Biochemist: What surface of the target does this antibody Fv cover?

Structural biologist: A largely hydrophobic helix face, with neighbouring strand and loop residues, on a DUF1659 domain-containing protein from Clostridium. Structures and outcomes here are all computed, with effects on binding inferred from models of the complex rather than measured.

Biochemist: I'll number sequentially along each chain.

The target is: MAKSTLVKSDVAIKYHFGQDEKGKELYRKQRLTKLKPTATDEDVFVVATAVSKFLEDPVTEIFKENENLLTNM

Our starting design, the first reference, is: VH: EVQLVESGAEVKKPGSSVKVSCKASGGTFNFLADSWVRQAPGQGLEWMGGILPILGVANYAQKFQGRVTITADRSTSTVYMELSGLRSEDTAVYYCARRNAEDPPATFDLWGRGTLVTVSS VL: QSVLTQPPSASGTPGQRVTISCSGSSSNIGGRYVYWYQQLPGTAPKLLIYRNNNRPSGVPDRFSGSKSGTSASLAISGLRSEDEADYYCATTDSGFLDYVFGGGTKLTVL

Computed backbone of the complex, before any changes:
Amino acid sequence: MAKSTLVKSDVAIKYHFGQDEKGKELYRKQRLTKLKPTATDEDVFVVATAVSKFLEDPVTEIFKENENLLTNM
Amino acid sequence: EVQLVESGAEVKKPGSSVKVSCKASGGTFNFLADSWVRQAPGQGLEWMGGILPILGVANYAQKFQGRVTITADRSTSTVYMELSGLRSEDTAVYYCARRNAEDPPATFDLWGRGTLVTVSS
Amino acid sequence: QSVLTQPPSASGTPGQRVTISCSGSSSNIGGRYVYWYQQLPGTAPKLLIYRNNNRPSGVPDRFSGSKSGTSASLAISGLRSEDEADYYCATTDSGFLDYVFGGGTKLTVL
């Protein structure tokens, strides 16, 4: 039976950042790393939305990125 | 009205550590972020670091990386800043400041009155 | 030194309009909101302008902020003696929590 252990939990906030010389949209990601294990998806969304207010460029997507180590129990 | 109450002034010897607390008093509200800002005598404001208590995410100015630790206890509405390896140039007033997470926009910084930390032998 | 550059001092007489500049880069002012703080002698800083050009409740409309490219400006019209203070611009740099203050401008009212 496999045991799952959360070993990494981050948020990535994707936003527009201008265009290249051909008019193609450019994007950046801003990361918040080392989320506490008890952070819920709602917590992440609320905080990431509030943090995006420091940016003039529009946020397009918010990702919660978890990495789980699977071991034999 | 909510006020930020910082711990009292401290006199420290070089090489020691200081831990300053910052507690919200007179009510409760959800904190988005807490920042610690210091000001040496006759100098400008210097950002040290901040924390997003809901997520437990902290970030520090590179100058203080490895020397500063910011932590939060949401149950008591208290944030702590610990600075280690104190030197005379760390003599300063240490302010905490917070932003409310509530809508409409938490547009006001709420500032403590500052904590004087004096480093002398 | 701060990555945000302000003149170290400014002055004016009562009734005048003065401006205080804040120069940064594309990694901060160029893509991030600018904030201004007033610090009266012996007090904690007070938020004066947020998100480039907005005033919190209780801040008179003679204080205004603006931003162009990688520079921001604070304007004070109808200058009064009680405006004598230190003024700081601030923004985030590169990261969301990498907050930075300008070096500050001491405003003297003559």

Take heavy L52D and L55F with light Y35R and G95S. Heavy Leu52 and Leu55 share target Val47, light Tyr35 meets target Phe54, and light Gly95 grazes target Gln30. Is affinity predicted to drop?

Structural biologist: Yes, sharply. No reliable pose emerges, perhaps because two hydrophobic contacts become charged.

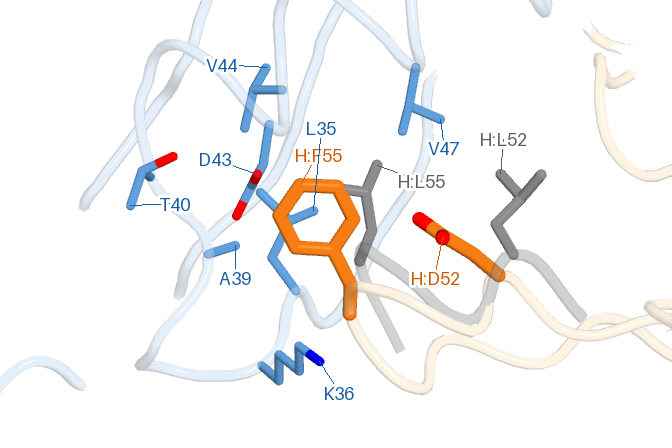
Heavy L55F and L52D near target Asp43 and Val47, with old side chains gray, new ones orange and target residues blue. Dashes in these pictures mark polar contacts in a single prediction; only those that persist from model to model count as bonds in the text.

Biochemist: Is light G95K alone, at that glycine beside target Gln30, favourable?

Structural biologist: No, it is predicted to be very unfavourable, with no dependable pose. The nearby surface may not accommodate a charge.

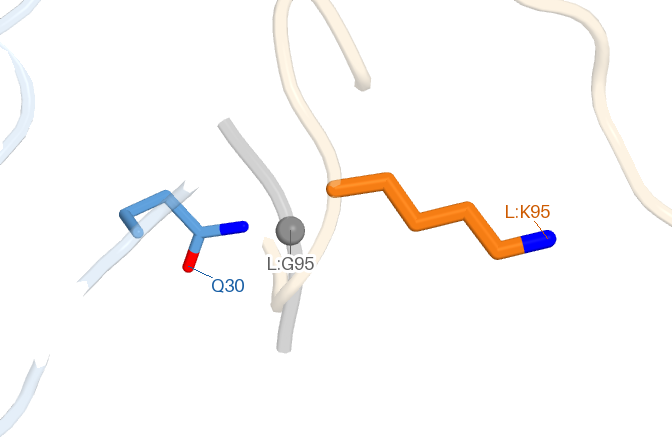
Light G95K beside target Gln30.

Biochemist: Consider heavy L52Y and L55G with light R32N and F96H. The leucines cover target Val47, the arginine target Leu55, and the phenylalanine target Gln30 and Val51. Would you expect a looser hold?

Structural biologist: Yes, much looser, without a credible pose. Lost hydrophobic packing could explain it.

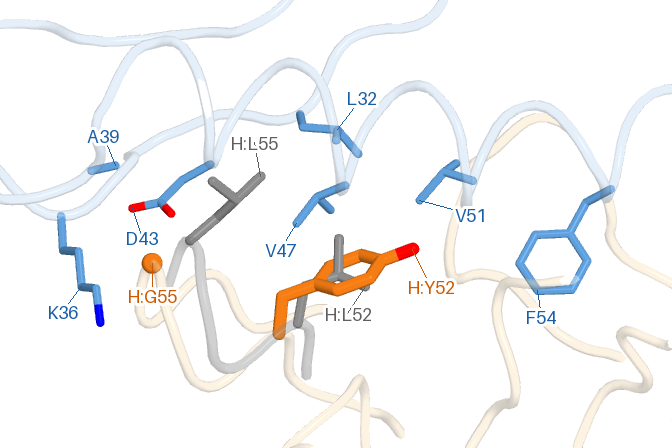
Heavy L55G and L52Y near target Leu32 and Val47.

Biochemist: What does light G95F, again beside target Gln30, do to the complex's strength?

Structural biologist: It is predicted to strengthen it, and becomes the reference. The ring lies against target Ile13, Gln30, Arg31, Leu32 and Val51, apparently filling a mostly nonpolar space that glycine leaves empty. The pose shifts, trading the heavy chain's backbone hydrogen bonds with target Lys36 for light-chain bonds to the backbone of target Leu55 and Glu56.

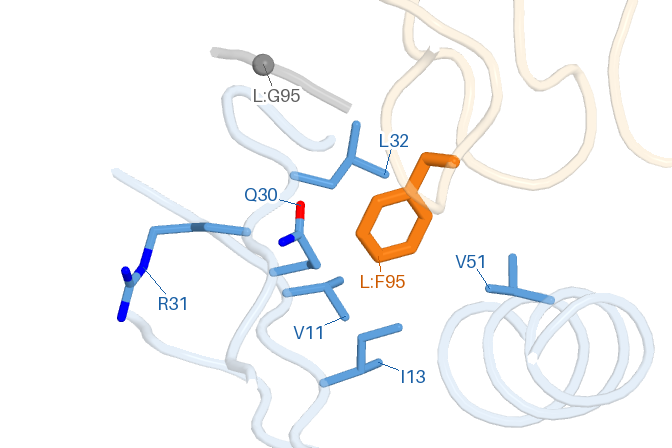
Light G95F among target Ile13, Gln30, Leu32 and Val51.

Biochemist: Now heavy G56W with light R32Y, R51L and F95D. Besides that ring, these replace a glycine grazing target Lys36, an arginine without steady contacts, and light Arg51, bonded to target Leu55. Does modelled affinity fall?

Structural biologist: Yes, steeply. Heavy Trp56 reaches target Lys36 and light Leu51 target Phe54, while light Asp95 hydrogen-bonds to target Thr33. That probably compensates poorly for the ring's packing.

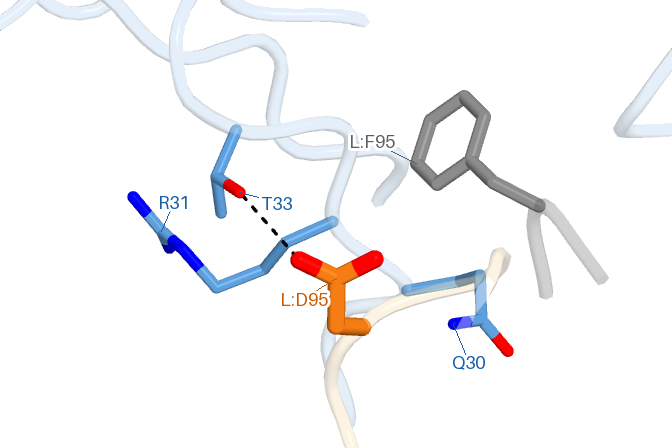
Light F95D near target Gln30, Arg31 and Thr33.

Biochemist: Are heavy R99E and P104L with light R51H and F95L favourable? Heavy Arg99 rests on target Phe54, the proline has no steady partner, and the light pair touch target Leu55 and the Ile13 patch, respectively.

Structural biologist: No, the prediction is unfavourable. Heavy Leu104 and light His51 meet target Phe54, but heavy Glu99 only skims it. Light Leu95 keeps part of the patch but misses target Ile13, which may contribute.

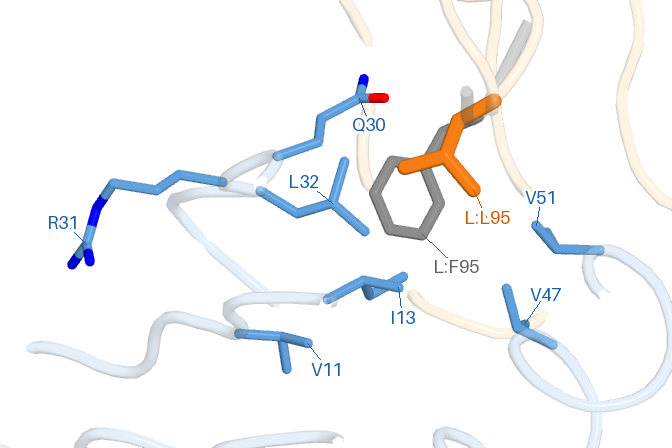
Light F95L among target Ile13, Leu32 and Val51.

Biochemist: Would you expect heavy V57F, R99K and P105K with light S94V to loosen the hold? The valine touches target Leu32 and Leu35, the arginine target Phe54, the proline nothing steadily, and the serine target Gln30.

Structural biologist: No, the modelled hold tightens, making this the reference. Light Val94 adds target Ile13, Tyr15, Val51 and Leu55, and heavy Phe57 adds target Thr33. Heavy Lys99 stays on target Phe54, while heavy Lys105 has no steady partner. Broader nonpolar packing plausibly helps, though no single change can take the credit.

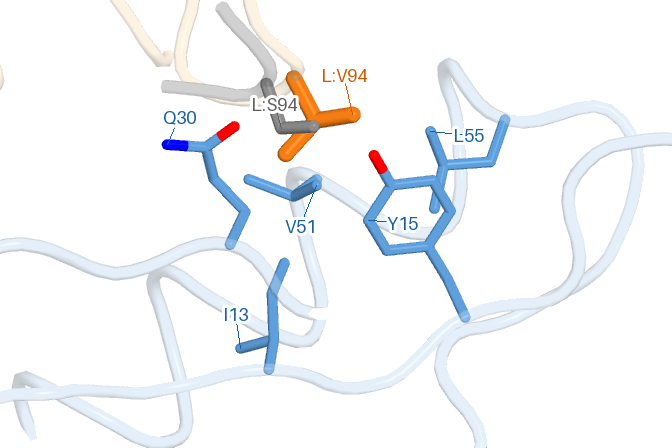
Light S94V among target Ile13, Tyr15, Val51 and Leu55.

Biochemist: What do heavy L32E and light G31S, F96H and L97D do? Heavy Leu32 covers target Ala50, Val51 and Phe54, and light Phe96 shares that last contact. The glycine skims target Phe17, and light Leu97 target Leu32.

Structural biologist: They greatly weaken the predicted complex, leaving its pose uncertain. Acidic groups probably suit this greasy surface badly.

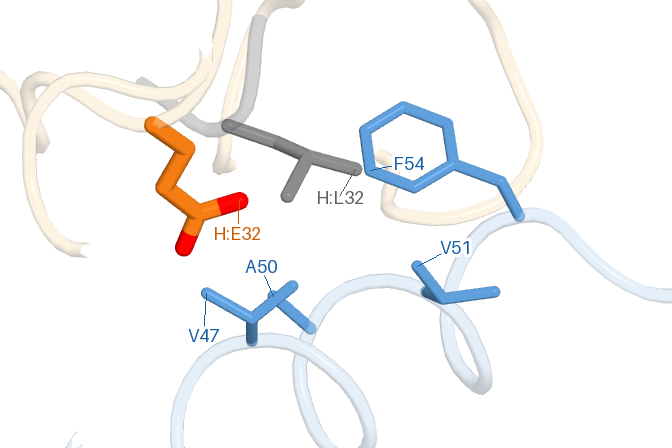
Heavy L32E near target Ala50, Val51 and Phe54.

Biochemist: Do heavy G56L and D109S with light G31S and F95G cost affinity? The glycines graze target Lys36 and Phe17, the aspartate has no steady contact, and the ring spans target Ile13 to Val51.

Structural biologist: Yes, a large loss is predicted, with no reliable pose. Removing the ring likely contributes, given its earlier benefit.

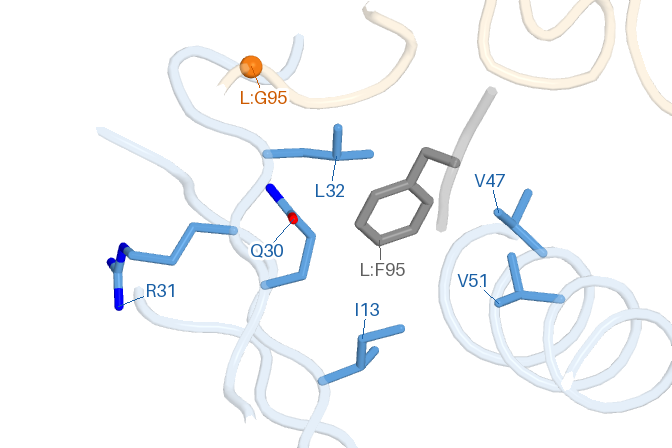
Light F95G near target Ile13, Leu32 and Val51.

Biochemist: Are heavy L32Q and I54V with light G30L and V94R favourable? In order, the old residues meet target Phe54, Val47, Phe17 (faintly) and Tyr15.

Structural biologist: No, they are computed to be highly unfavourable, and the pose is doubtful. Glutamine and arginine may both disrupt nonpolar packing.

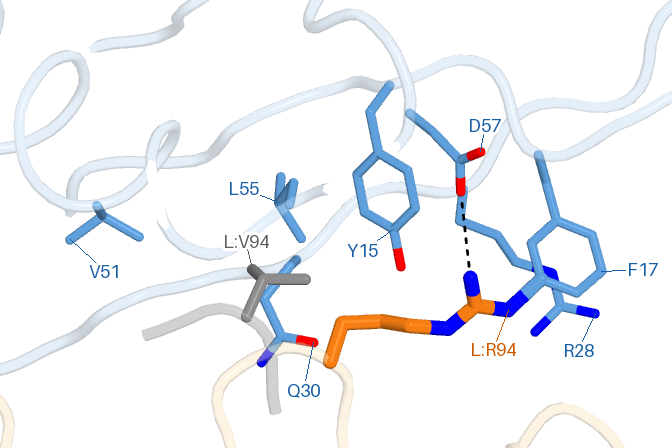
Light V94R near target Tyr15, Val51 and Leu55.

Biochemist: Would heavy L32Y alone, over target Ala50, Val51 and Phe54, loosen the hold?

Structural biologist: Yes, considerably, in the model. Tyrosine makes no steady contact, and heavy Ile54 leaves target Asp43. The site seems to suit leucine's compact, nonpolar shape.

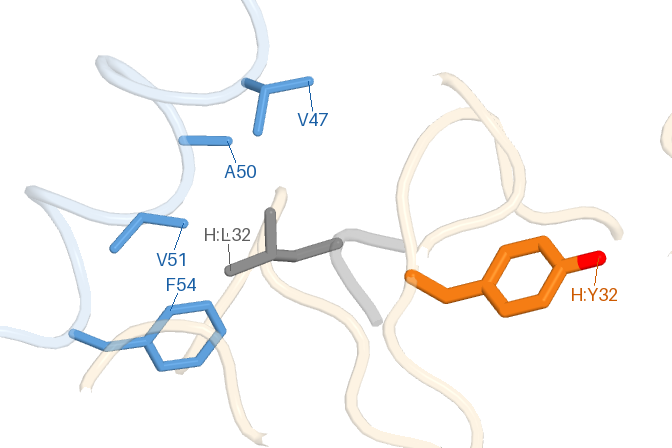
Heavy L32Y near target Ala50, Val51 and Phe54.

Biochemist: What about heavy L52H and L55A with light Y33D and F95L? Heavy Leu52 now only brushes target Val47, which heavy Leu55 and light Phe95 both cover. Light Tyr33 touches target Phe17, Leu55 and Glu56.

Structural biologist: The predicted complex is far weaker, with no convincing pose. Several hydrophobic side chains shrink, and aspartate might repel target Glu56.

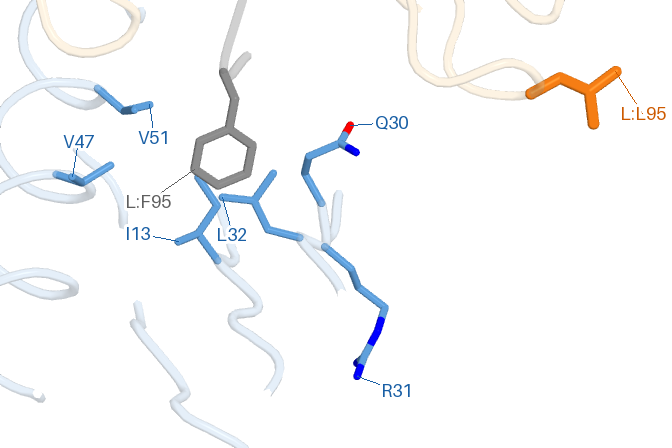
Light F95L near target Ile13, Val47 and Val51.

Biochemist: Does heavy L32N, at the leucine on target Ala50, Val51 and Phe54, lose affinity?

Structural biologist: Yes, predicted affinity falls greatly. Asparagine finds no steady partner, and heavy Phe57 leaves target Thr33 and Leu35. Similar size without hydrophobicity seems insufficient.

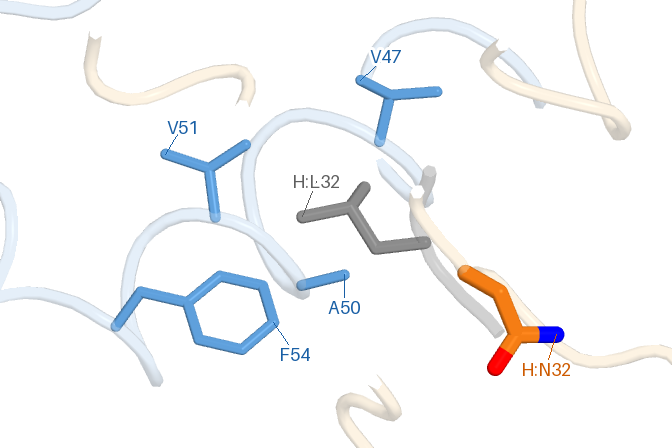
Heavy L32N near target Ala50, Val51 and Phe54.

Biochemist: Are heavy L55G, P104L and F108L with light Y33M favourable? The old residues touch target Val47, Lys53 (barely), Phe54 and the Leu55 loop, respectively.

Structural biologist: No, the prediction is strongly unfavourable. Heavy Leu104 gains target Lys53 and Phe54, but the other three keep faint contacts at most, probably losing more packing than it adds.

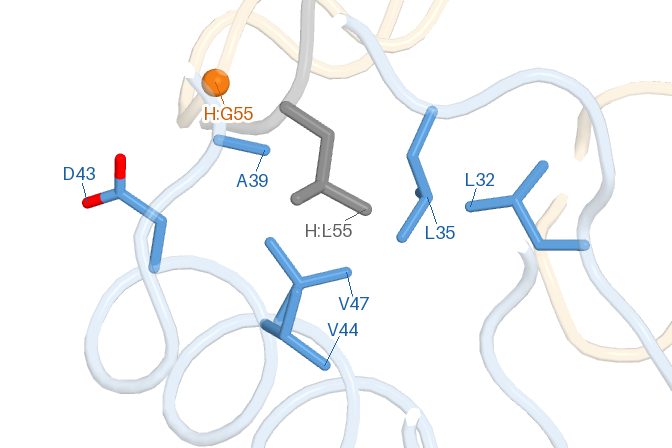
Heavy L55G near target Asp43, Val44 and Val47.

Biochemist: Heavy Asp103 has no steady target contact. Would you expect D103S to loosen the hold?

Structural biologist: Yes, the modelled hold loosens greatly. Serine has no steady contact either, yet light Tyr33 loses its bond to target Glu56. Direct contacts don't explain this; an effect on loop shape is possible.

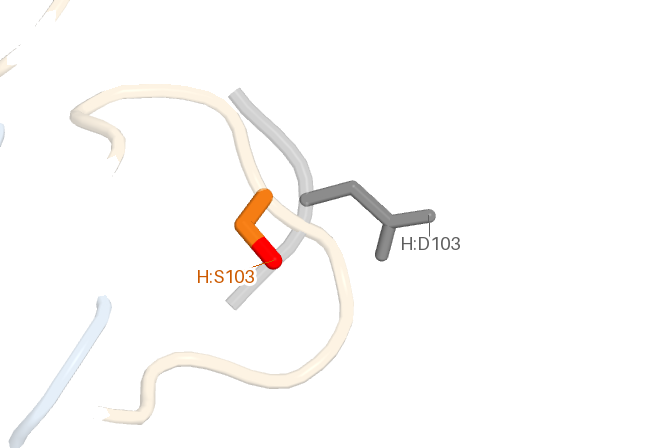
Heavy D103S, with no target residue close enough to draw.

Biochemist: What do heavy L52P, L55R and K99R with light G31A do? The leucines brush and cover target Val47, respectively, the lysine meets target Phe54, and the glycine skims target Phe17.

Structural biologist: They markedly weaken the computed complex, and no trustworthy pose emerges. Proline may distort its loop, and arginine may suit the helix's valines poorly.

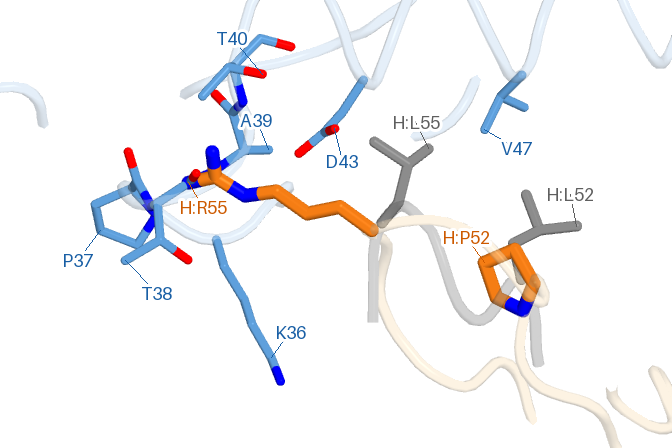
Heavy L55R and L52P near target Asp43 and Val47.

Biochemist: Heavy Ile54 lies on target Asp43 and Val47. Does I54S lose affinity?

Structural biologist: Yes, the predicted loss is large. Serine hardly reaches either, suggesting that this position needs nonpolar bulk.

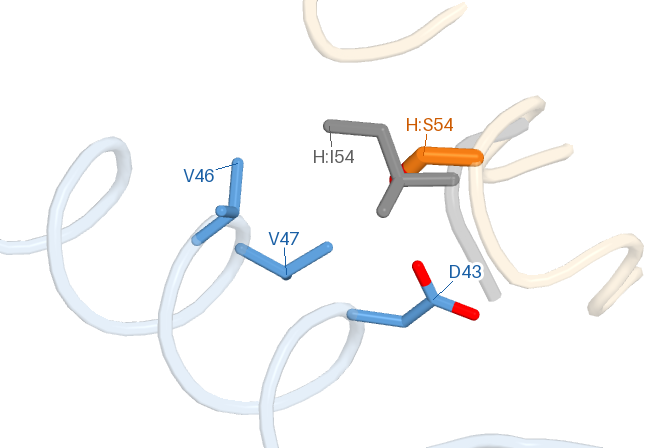
Heavy I54S near target Asp43, Val46 and Val47.

Biochemist: Which design is best overall?

Structural biologist: The one carrying heavy V57F, R99K and P105K with light S94V and G95F. Its predicted binding is far better than the start's, though confidence in the interface is only moderate.

Its sequence is: VH: EVQLVESGAEVKKPGSSVKVSCKASGGTFNFLADSWVRQAPGQGLEWMGGILPILGFANYAQKFQGRVTITADRSTSTVYMELSGLRSEDTAVYYCARKNAEDPKATFDLWGRGTLVTVSS VL: QSVLTQPPSASGTPGQRVTISCSGSSSNIGGRYVYWYQQLPGTAPKLLIYRNNNRPSGVPDRFSGSKSGTSASLAISGLRSEDEADYYCATTDVFFLDYVFGGGTKLTVL

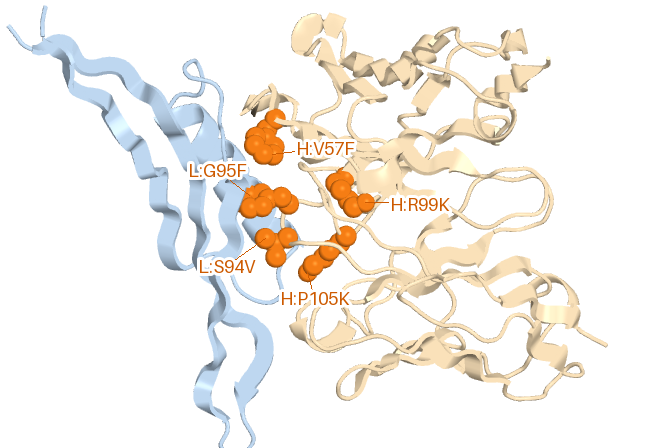
The final complex, with the target pale blue, the binder pale orange and changed side chains as orange spheres.

Biochemist: So what does this target want?

Structural biologist: The predictions favour well-fitted hydrophobic side chains. Single changes support an aromatic ring at light 95, between target Ile13, Leu32 and Val51, leucine at heavy 32 over target Ala50, Val51 and Phe54, and isoleucine at heavy 54 on target Val47. Grouped changes suggest, less firmly, keeping light Val94 and Tyr33 and heavy Leu55, Phe57 and Phe108. The models discourage charged or small polar replacements at these contacts, and tyrosine at heavy 32. They also favour retaining heavy Asp103, despite its lack of steady contact with the target.